A minibinder on the helix and loops of a DUF177 domain

The target is a DUF177 domain-containing protein from Ignavibacteriota, and the binder is a minibinder of 91 residues. Structures and outcomes alike are computed, not measured: models of each interface were generated and then scored to predict the effect on binding.

Target sequence: MAIKFNIGTLNEGSQTLELISDEKELGIGEGFLKEPLAISLELFKTTHQLDLKANINGTIFLECDRCLEKFEKKFNTSFQLIFVQQTHREEAFSEEEIRTYSPHMKSVDITTDIKEAVILTVPMKKLPDEKPDGSCSWCGRTKDFWKDILVEKSDDDD

Starting design: QPERVTVLARIDRNGRIRLRARVEGPNLSRREVRRRRNQARAIARRLLRRFGIRIRIERAAGGYPRIRVPRDVEVRAFTDDNGTKYVQIQI

The predicted pose of the binder on its target:
């Protein structure tokens, strides 16, 4: 299962592709996504090069680090790739965003790029957003609620 | 308020490391984003050399010493459903 397309079948110039991809196609983990990802690809093709901009919208499930309840986090993220035909030399600043493809086989696979872009949206501290008053937007608990429970907490540097 | 930079390292079965960075922050130009990504990857590669070497030593020798991570850096490691090892670093 893969997110693939053939560069050779693309018309030159600008075009947009809209894709839906689920967690199984991505290999990102069962129960990780609330629903399939909405992926928009903006493509600009020339004779020997394809510029690809991906925009990804989705919702992931996370376990709150404070109350341990499961919550949802909507995300939007994007990345860019440049595919250069193997016989064409390209001097680019970021080598990790530049890929080559064979003049005989022009299929490209962006499954891992999409998967990793999604993984990068996972915060290190898994907490829902706060409302302006400082309460949790998911469970509603306030900072005062936590003061009563966390009064015995030691220094985090232990 | 402060800008946030996160790096995801994929470690393949040969021990090769591929880095992807995400920069979050208001009003950053494309040049500034590129520079911060490159800086973050360099920092992450230096940190991963310490972790990566110890991970390889751990597999060969069966143990590793504790490593002190700077206070401003958060790290987590995990393995996906395909067995691919990842290390995520927030700088």
């Amino acid at each position: 299962m893969a997110i693939k397309f053939n560069i050779g079948t693309l018309n030159e110039g600008s075009q947009t592709l809209e894709l839906i991809s689920d967690e199984k196609e991505l290999g990102i983990g069962e129960g990780f996504l609330k629903e399939p990802l909405a992926i928009s690809l903006e493509l600009f093709k020339t004779t020997h090069q394809l510029d690809l901009k991906a925009n990804i919208n989705g919702t992931i499930f996370l376990e709150c680090d404070r109350c341990l309840e499961k919550f949802e986090k909507k995300f939007n993220t994007s990345f860019q790739l440049i595919f250069v035909q193997q016989t064409h030399r390209e001097e680019a600043f970021s080598e990790e965003e530049i890929r080559t493809y064979s003049p005989h086989m022009k299929s490209v696979d962006i499954t891992t790029d999409i998967k990793e872009a999604v993984i990068l949206t996972v915060p290190m501290k898994k907490l829902p957003d706060e409302k302006p008053d400082g309460s949790c937007s998911w469970c509603g608990r306030t900072k005062d609620f936590w003061k009563d429970i966390l009064v015995e907490k030691s220094d985090d540097d232990d | 308020q402060p800008e946030r930079v996160t790096v995801l390292a994929r470690i393949d079965r040969n021990g090769r490391i591929r880095l992807r960075a995400r920069v979050e922050g208001p009003n950053l130009s494309r040049r500034e984003v590129r520079r911060r990504r490159n800086q973050a990857r360099a920092i992450a590669r230096r940190l991963l050399r310490r972790f990566g070497i110890r991970i390889r030593i751990e597999r060969a020798a069966g143990g590793y010493p504790r490593i002190r991570v700077p206070r401003d850096v958060e790290v987590r490691a995990f393995t996906d459903d395909n067995g691919t090892k990842y290390v995520q670093i927030q700088i």

The starting design lays its strands across a target helix and the loop that follows it. On strand 1, binder L8 rests against target E116, I119 and L120, while binder R10 forms a salt bridge with E116. On strand 2, binder R20 pairs with target D113 and E116, though it also sits near the like charge of R99, and R22 lies over L120 and T121. Binder helix 1 sends R41 towards the acidic E96 and E97. Strands 3 and 4 cover the far side: D80 forms a salt bridge with target K115, Y86 meets E116, and R76, Q88 and Q90 lie against M124. This design is the first template.

The first mutant carries L8Y + Q88I. In the template, L8 contacts target E116, I119 and L120, and Q88 touches M124 and hydrogen-bonds to the backbone of V122. Binding after L8Y + Q88I is predicted to be much weaker, and the template stays. The model finds no reliable placement for either new side chain. Isoleucine cannot make the side-chain hydrogen bond that glutamine made, which may contribute, but the two substitutions are not separated.

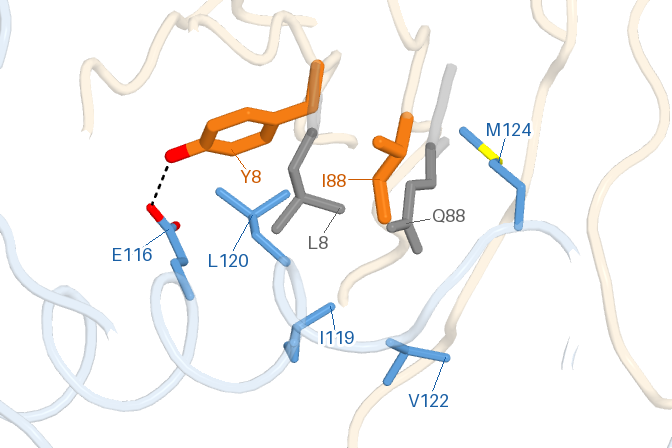
L8Y and Q88I near target residues E116, I119, L120, V122 and M124, with the old side chains in gray, the new ones in orange and the target in blue. Throughout, dashed lines are the polar contacts of just the one model drawn; the text follows the consensus of the predictions, so the two can differ.

The next mutant combines R41F + E74R. R41 forms salt bridges with target E96 and E97; E74, in a loop, only grazes M124 and K125. Scoring R41F + E74R suggests essentially unchanged binding to the target, so the template is kept. F41 has just a slight contact with E96, and R74 a slight one with M124. Phenylalanine cannot replace the lost charge pairs, so these may be worth little here, unless E74R offsets their loss.

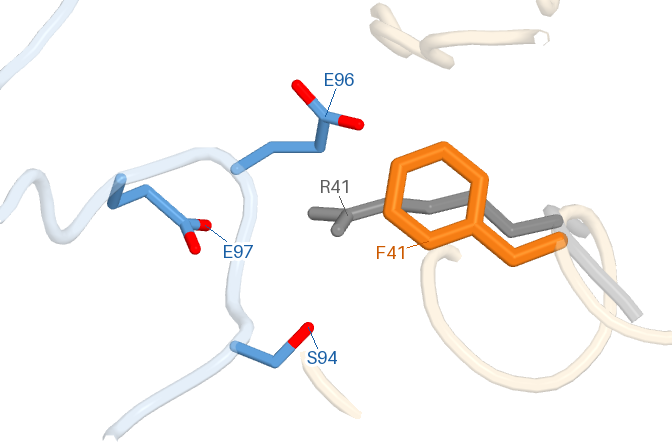
R41F beside target residues S94, E96 and E97.

Next comes L19M + R22H + E74K + V75Y. R22 lies against target L120 and T121, while L19 has marginal contact with E96, E74 with M124 and K125, and V75 with M124. The L19M + R22H + E74K + V75Y variant is predicted to lose affinity for the target, and the template is unchanged. H22 keeps L120 but not T121, probably because histidine is shorter than arginine. The other three positions remain marginal, and the loss cannot be pinned on any one substitution.

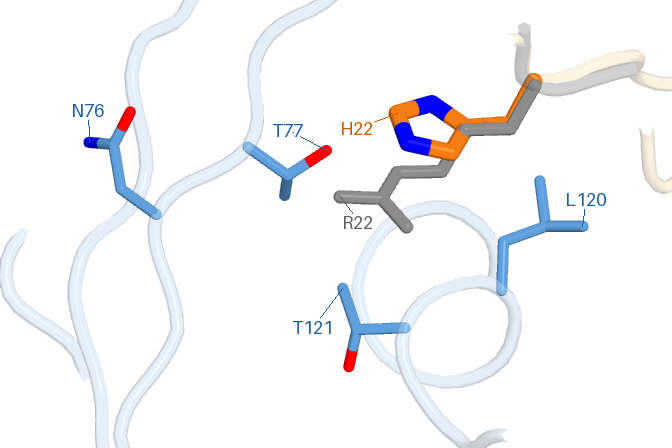
R22H near target residues N76, T77, L120 and T121.

Another mutant has L8H + R10M + R37K + R71Y. L8 covers target E116, I119 and L120, R10 pairs with E116, R37 lightly touches E97, and R71 has no steady contact. Binding after these substitutions is predicted to be much weaker, and the template carries on. No dependable pose emerges. Methionine has no charge to offer E116, a likely handicap, though L8H changes the neighboring contact at the same time.

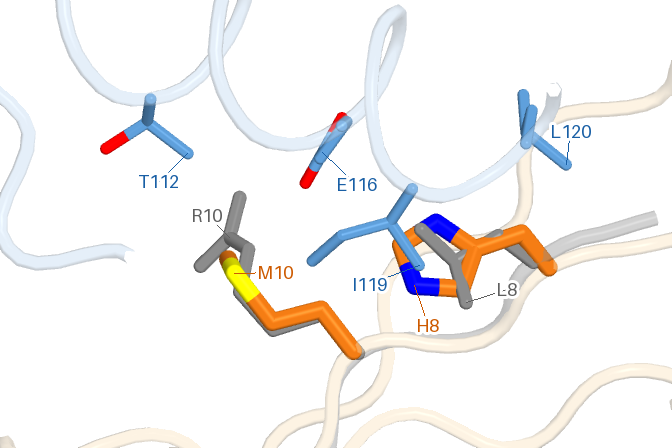
L8H and R10M near target residues T112, E116, I119 and L120.

L8V + N38W + Q88Y + I89L returns to two familiar positions. L8 and Q88 have the contacts already described, I89 scarcely reaches target M124, and N38 has no steady contact. Scoring L8V + N38W + Q88Y + I89L suggests much poorer binding to the target; the template stands. Again the model gives no trustworthy pose. Valine is smaller than leucine and may fill less of the surface at I119 and L120, but the set does not isolate it.

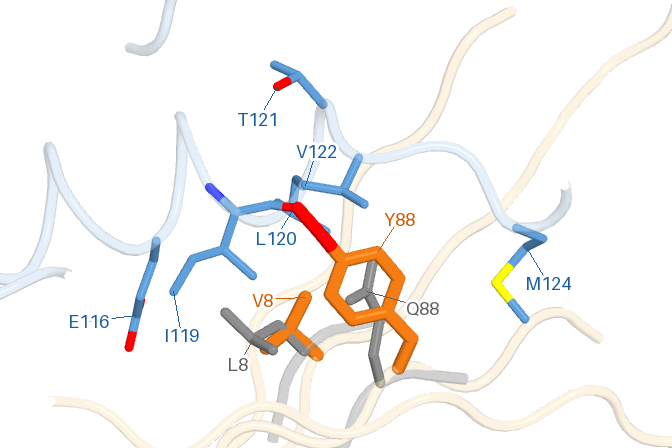
Q88Y and L8V near target residues E116, I119, L120, T121, V122 and M124.

V75S is tried alone. V75, on strand 3, makes only slight contact with target M124. The V75S variant is predicted to gain affinity for the target, and it becomes the new template. S75 touches M124 no more than valine did. Nearby, R76 now hydrogen-bonds to the backbone of P123 and M124, and F78 reaches I28; elsewhere T6 loses L120 and Y86 loses its hydrogen bond to E116. The benefit therefore seems indirect, arising from neighbors rather than from serine itself.

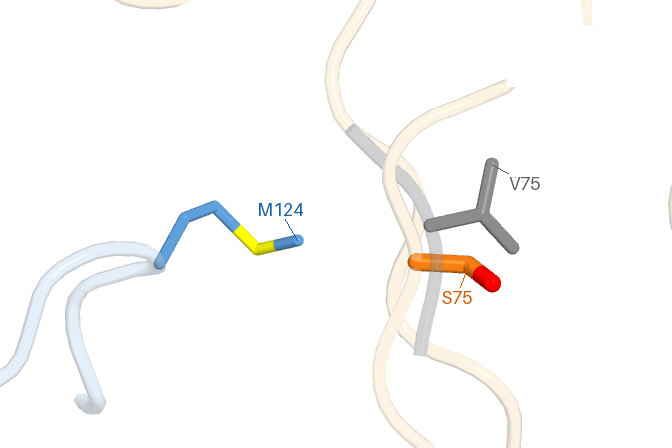
V75S near target residue M124.

On this template, a mutant combines R4K + E74R + F78R + D80K. F78 sits among target I28, F32 and I119; D80 touches I28 and forms a salt bridge with K115; E74 lies against M124; R4 has no steady contact. Binding after R4K + E74R + F78R + D80K is predicted to be much weaker, so the V75S template remains. No reliable pose is found. D80K would set like charge against K115, and F78R would put charge among hydrophobic residues; either could hurt, and their shares are unknown.

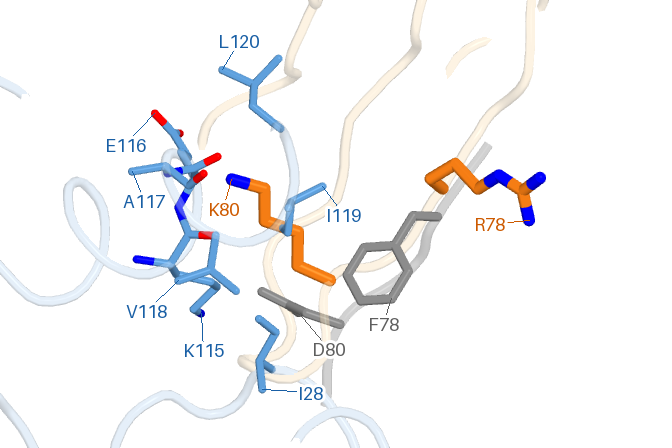
F78R and D80K, laid onto the earlier design's pose, near target residues I28, K115, E116, A117, V118, I119 and L120.

The next set is R4H + R41V + D81N + Y86F. R41 pairs with target E97. D81 touches G27 and G29, and its backbone hydrogen-bonds to the backbone of G27. Y86 lies against E116 and I119, and R4 is without steady contact. Scoring R4H + R41V + D81N + Y86F suggests much poorer binding to the target, and the template does not change. With no confident placement to inspect, the contacts cannot say which substitution matters. Valine does remove the charge that paired with E97.

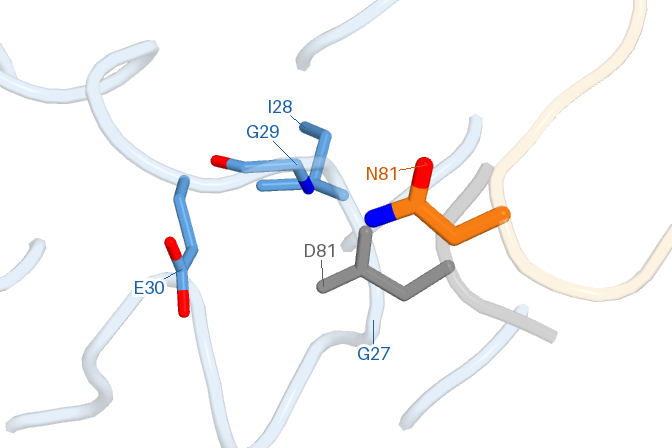
D81N near target residues G27, I28, G29 and E30.

D80S + D81N alters two neighboring acids. D80 forms the salt bridge with target K115, and D81 provides the backbone pairing with G27. The D80S + D81N variant is predicted to lose affinity for the target; the template is retained. S80 still hydrogen-bonds to K115, but N81 keeps only G29, and F78 loses I28 and F32. New hydrogen bonds from N82 to K115 and Y86 to E116 do not make up the difference. Uncharged serine cannot restore the salt bridge, a plausible part of the cost.

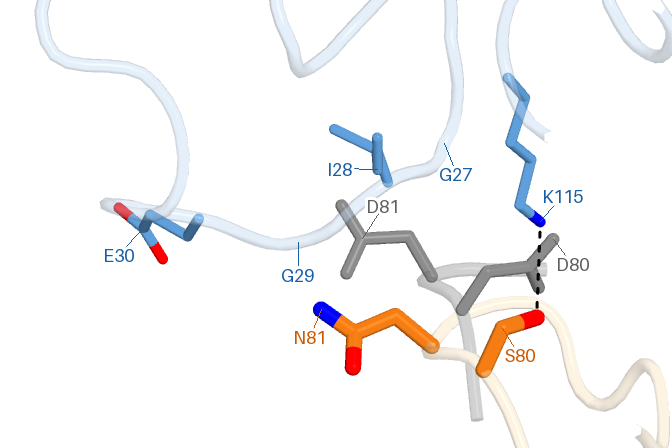
D81N and D80S near target residues G27, I28, G29, E30 and K115.

L8R tests position 8 by itself. The leucine rests against target E116, I119 and L120. Binding after L8R is predicted to be much weaker, and the template is left as it was. The model offers no dependable pose. Although E116 is acidic, arginine probably pays for placing a charge beside hydrophobic I119 and L120.

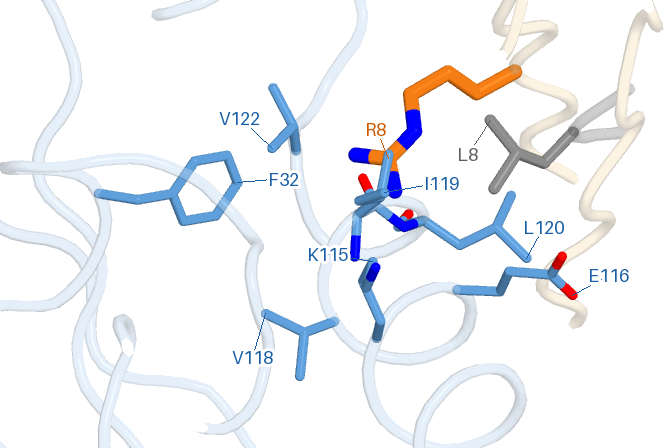
L8R, laid onto the earlier design's pose, near target residues F32, K115, E116, V118, I119, L120 and V122.

L19Y + R20K + R76M + F78Y touches several strands. L19 is marginal at target E96; R20 pairs with D113 and E116; R76 lies against V122 and M124 and hydrogen-bonds to the backbone of P123 and M124; F78 sits among I28, F32 and I119. Scoring L19Y + R20K + R76M + F78Y suggests poorer binding to the target, so the template persists. K20 keeps both salt bridges but loses contact with L120. M76 keeps its packing without the hydrogen bonds, and Y78 gains one to the backbone of I28. Lysine's shorter reach may matter, but no single cause is isolated.

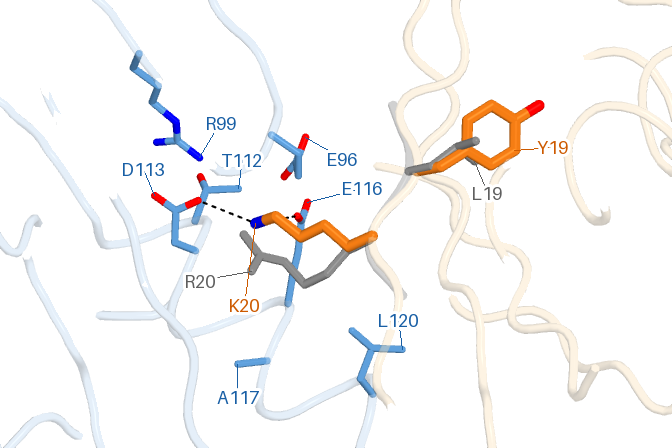
R20K and L19Y near target residues E96, R99, T112, D113, E116, A117 and L120.

R76Y stands alone. R76 has the contacts just described with target V122, P123 and M124. The R76Y variant is predicted to lose a great deal of affinity for the target, and the template holds. Y76 still meets V122 but shifts to K126, giving up M124 and the backbone hydrogen bonds. T6 regains L120 and R37 pairs with E97, without rescuing the prediction. The bulky aromatic ring is probably a poor substitute for arginine's flexible chain over M124.

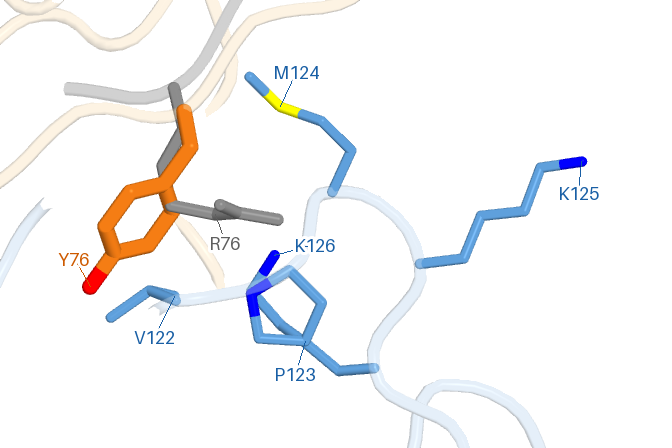
R76Y near target residues V122, P123, M124, K125 and K126.

P2A + D81E follows. P2 has no steady contact, and D81 touches target G27 and G29 while its backbone pairs with G27. Binding after P2A + D81E is predicted to be much weaker, and the template stays in place. E81 retains contact with G27 but loses the backbone pairing; R76 also loses its hydrogen bonds, and F78 loses I28. The longer acid may be too large for this close approach, though P2A is not excluded as a contributor.

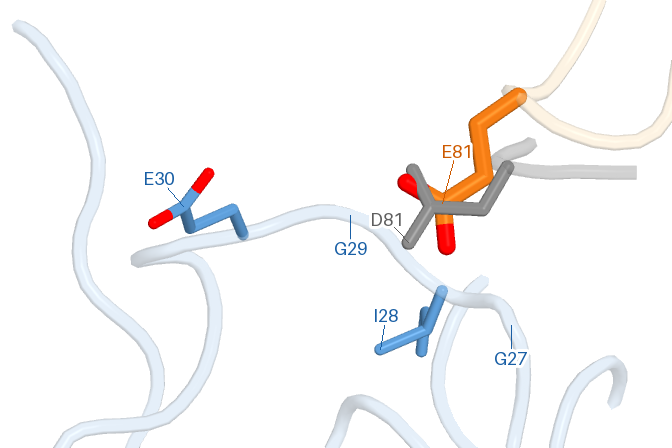
D81E near target residues G27, I28, G29 and E30.

D72G + D81A changes the same loop position again. D72 has no steady contact, and D81 is as before. Scoring D72G + D81A suggests better binding to the target, and this mutant becomes the template. A81 gives up G29 but keeps both its touch on G27 and the backbone pairing, while R76 loses its backbone hydrogen bonds. The small, uncharged side chain may suit this tight spot, although D72G could share the credit.

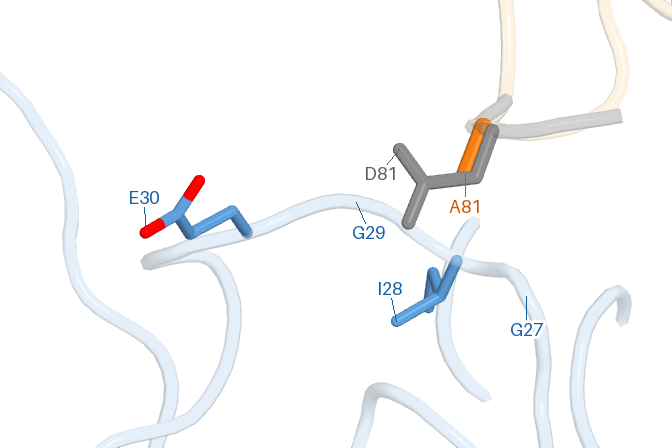
D81A near target residues G27, I28, G29 and E30.

The next mutant is I17L + A44V + G62P + Y64P. None of these binder residues has steady target contact before the change. The I17L + A44V + G62P + Y64P variant is predicted to gain affinity for the target, and it replaces the template. None of the new residues touches the target either, and R22 loses a hydrogen bond to T77, so the contacts do not explain the gain. Support for the binder's own fold is one possibility, since proline tends to stiffen loops.

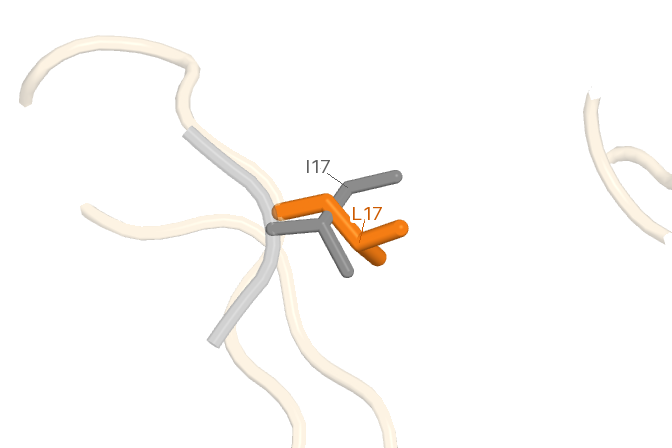
I17L, with no target residue close enough to be drawn.

This last mutant is the overall best, and its binding is predicted to be far better than that of the starting design. It combines V75S, D72G, D81A, I17L, A44V, G62P and Y64P.

Final design: QPERVTVLARIDRNGRLRLRARVEGPNLSRREVRRRRNQARAIVRRLLRRFGIRIRIERAAPGPPRIRVPRGVESRAFTDANGTKYVQIQI

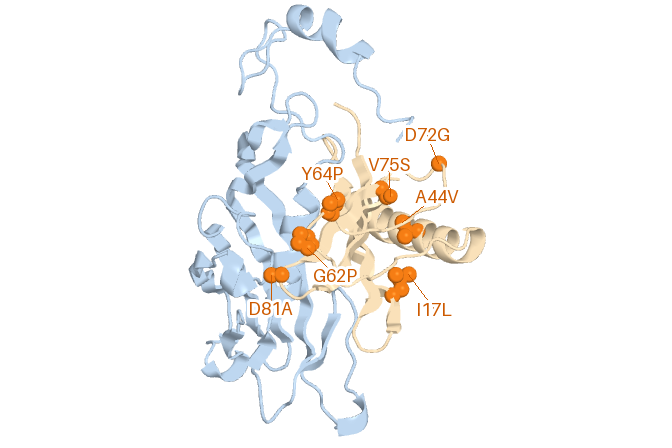
The whole final complex, with the target in pale blue, the binder in pale orange and the side chains that differ from the start shown as orange spheres.

What the predictions favor for this target is a hydrophobic center framed by matched charges. Binder position 8 wants leucine against target I119 and L120: arginine alone is predicted to be very costly, and mutants containing tyrosine, histidine or valine there also fare badly. Position 78 sits in a similar setting beside I28, F32 and I119, where phenylalanine is the safer choice, though its replacements were only tested in company.

Around that center, basic residues at 10 and 20 suit target E116 and D113, and an acid at 80 suits K115. Reversing or removing these charges looks unwise, but those trials were all combined. The basic residue at 41 seems less critical, since R41F + E74R leaves the prediction level.

Along the loop at V122 to M124, position 76 favors a long, flexible arginine over tyrosine. Its backbone hydrogen bonds seem dispensable, as the final design lacks them. Glutamine at 88 is worth keeping, with the caution that its replacements always came alongside changes at L8. At 81, beside G27, a small residue that preserves the backbone pairing looks best; asparagine and glutamate appear in weaker mutants. Finally, positions with little or no target contact deserve attention too, for V75S and the last set of substitutions both improve the prediction without new contacts of their own.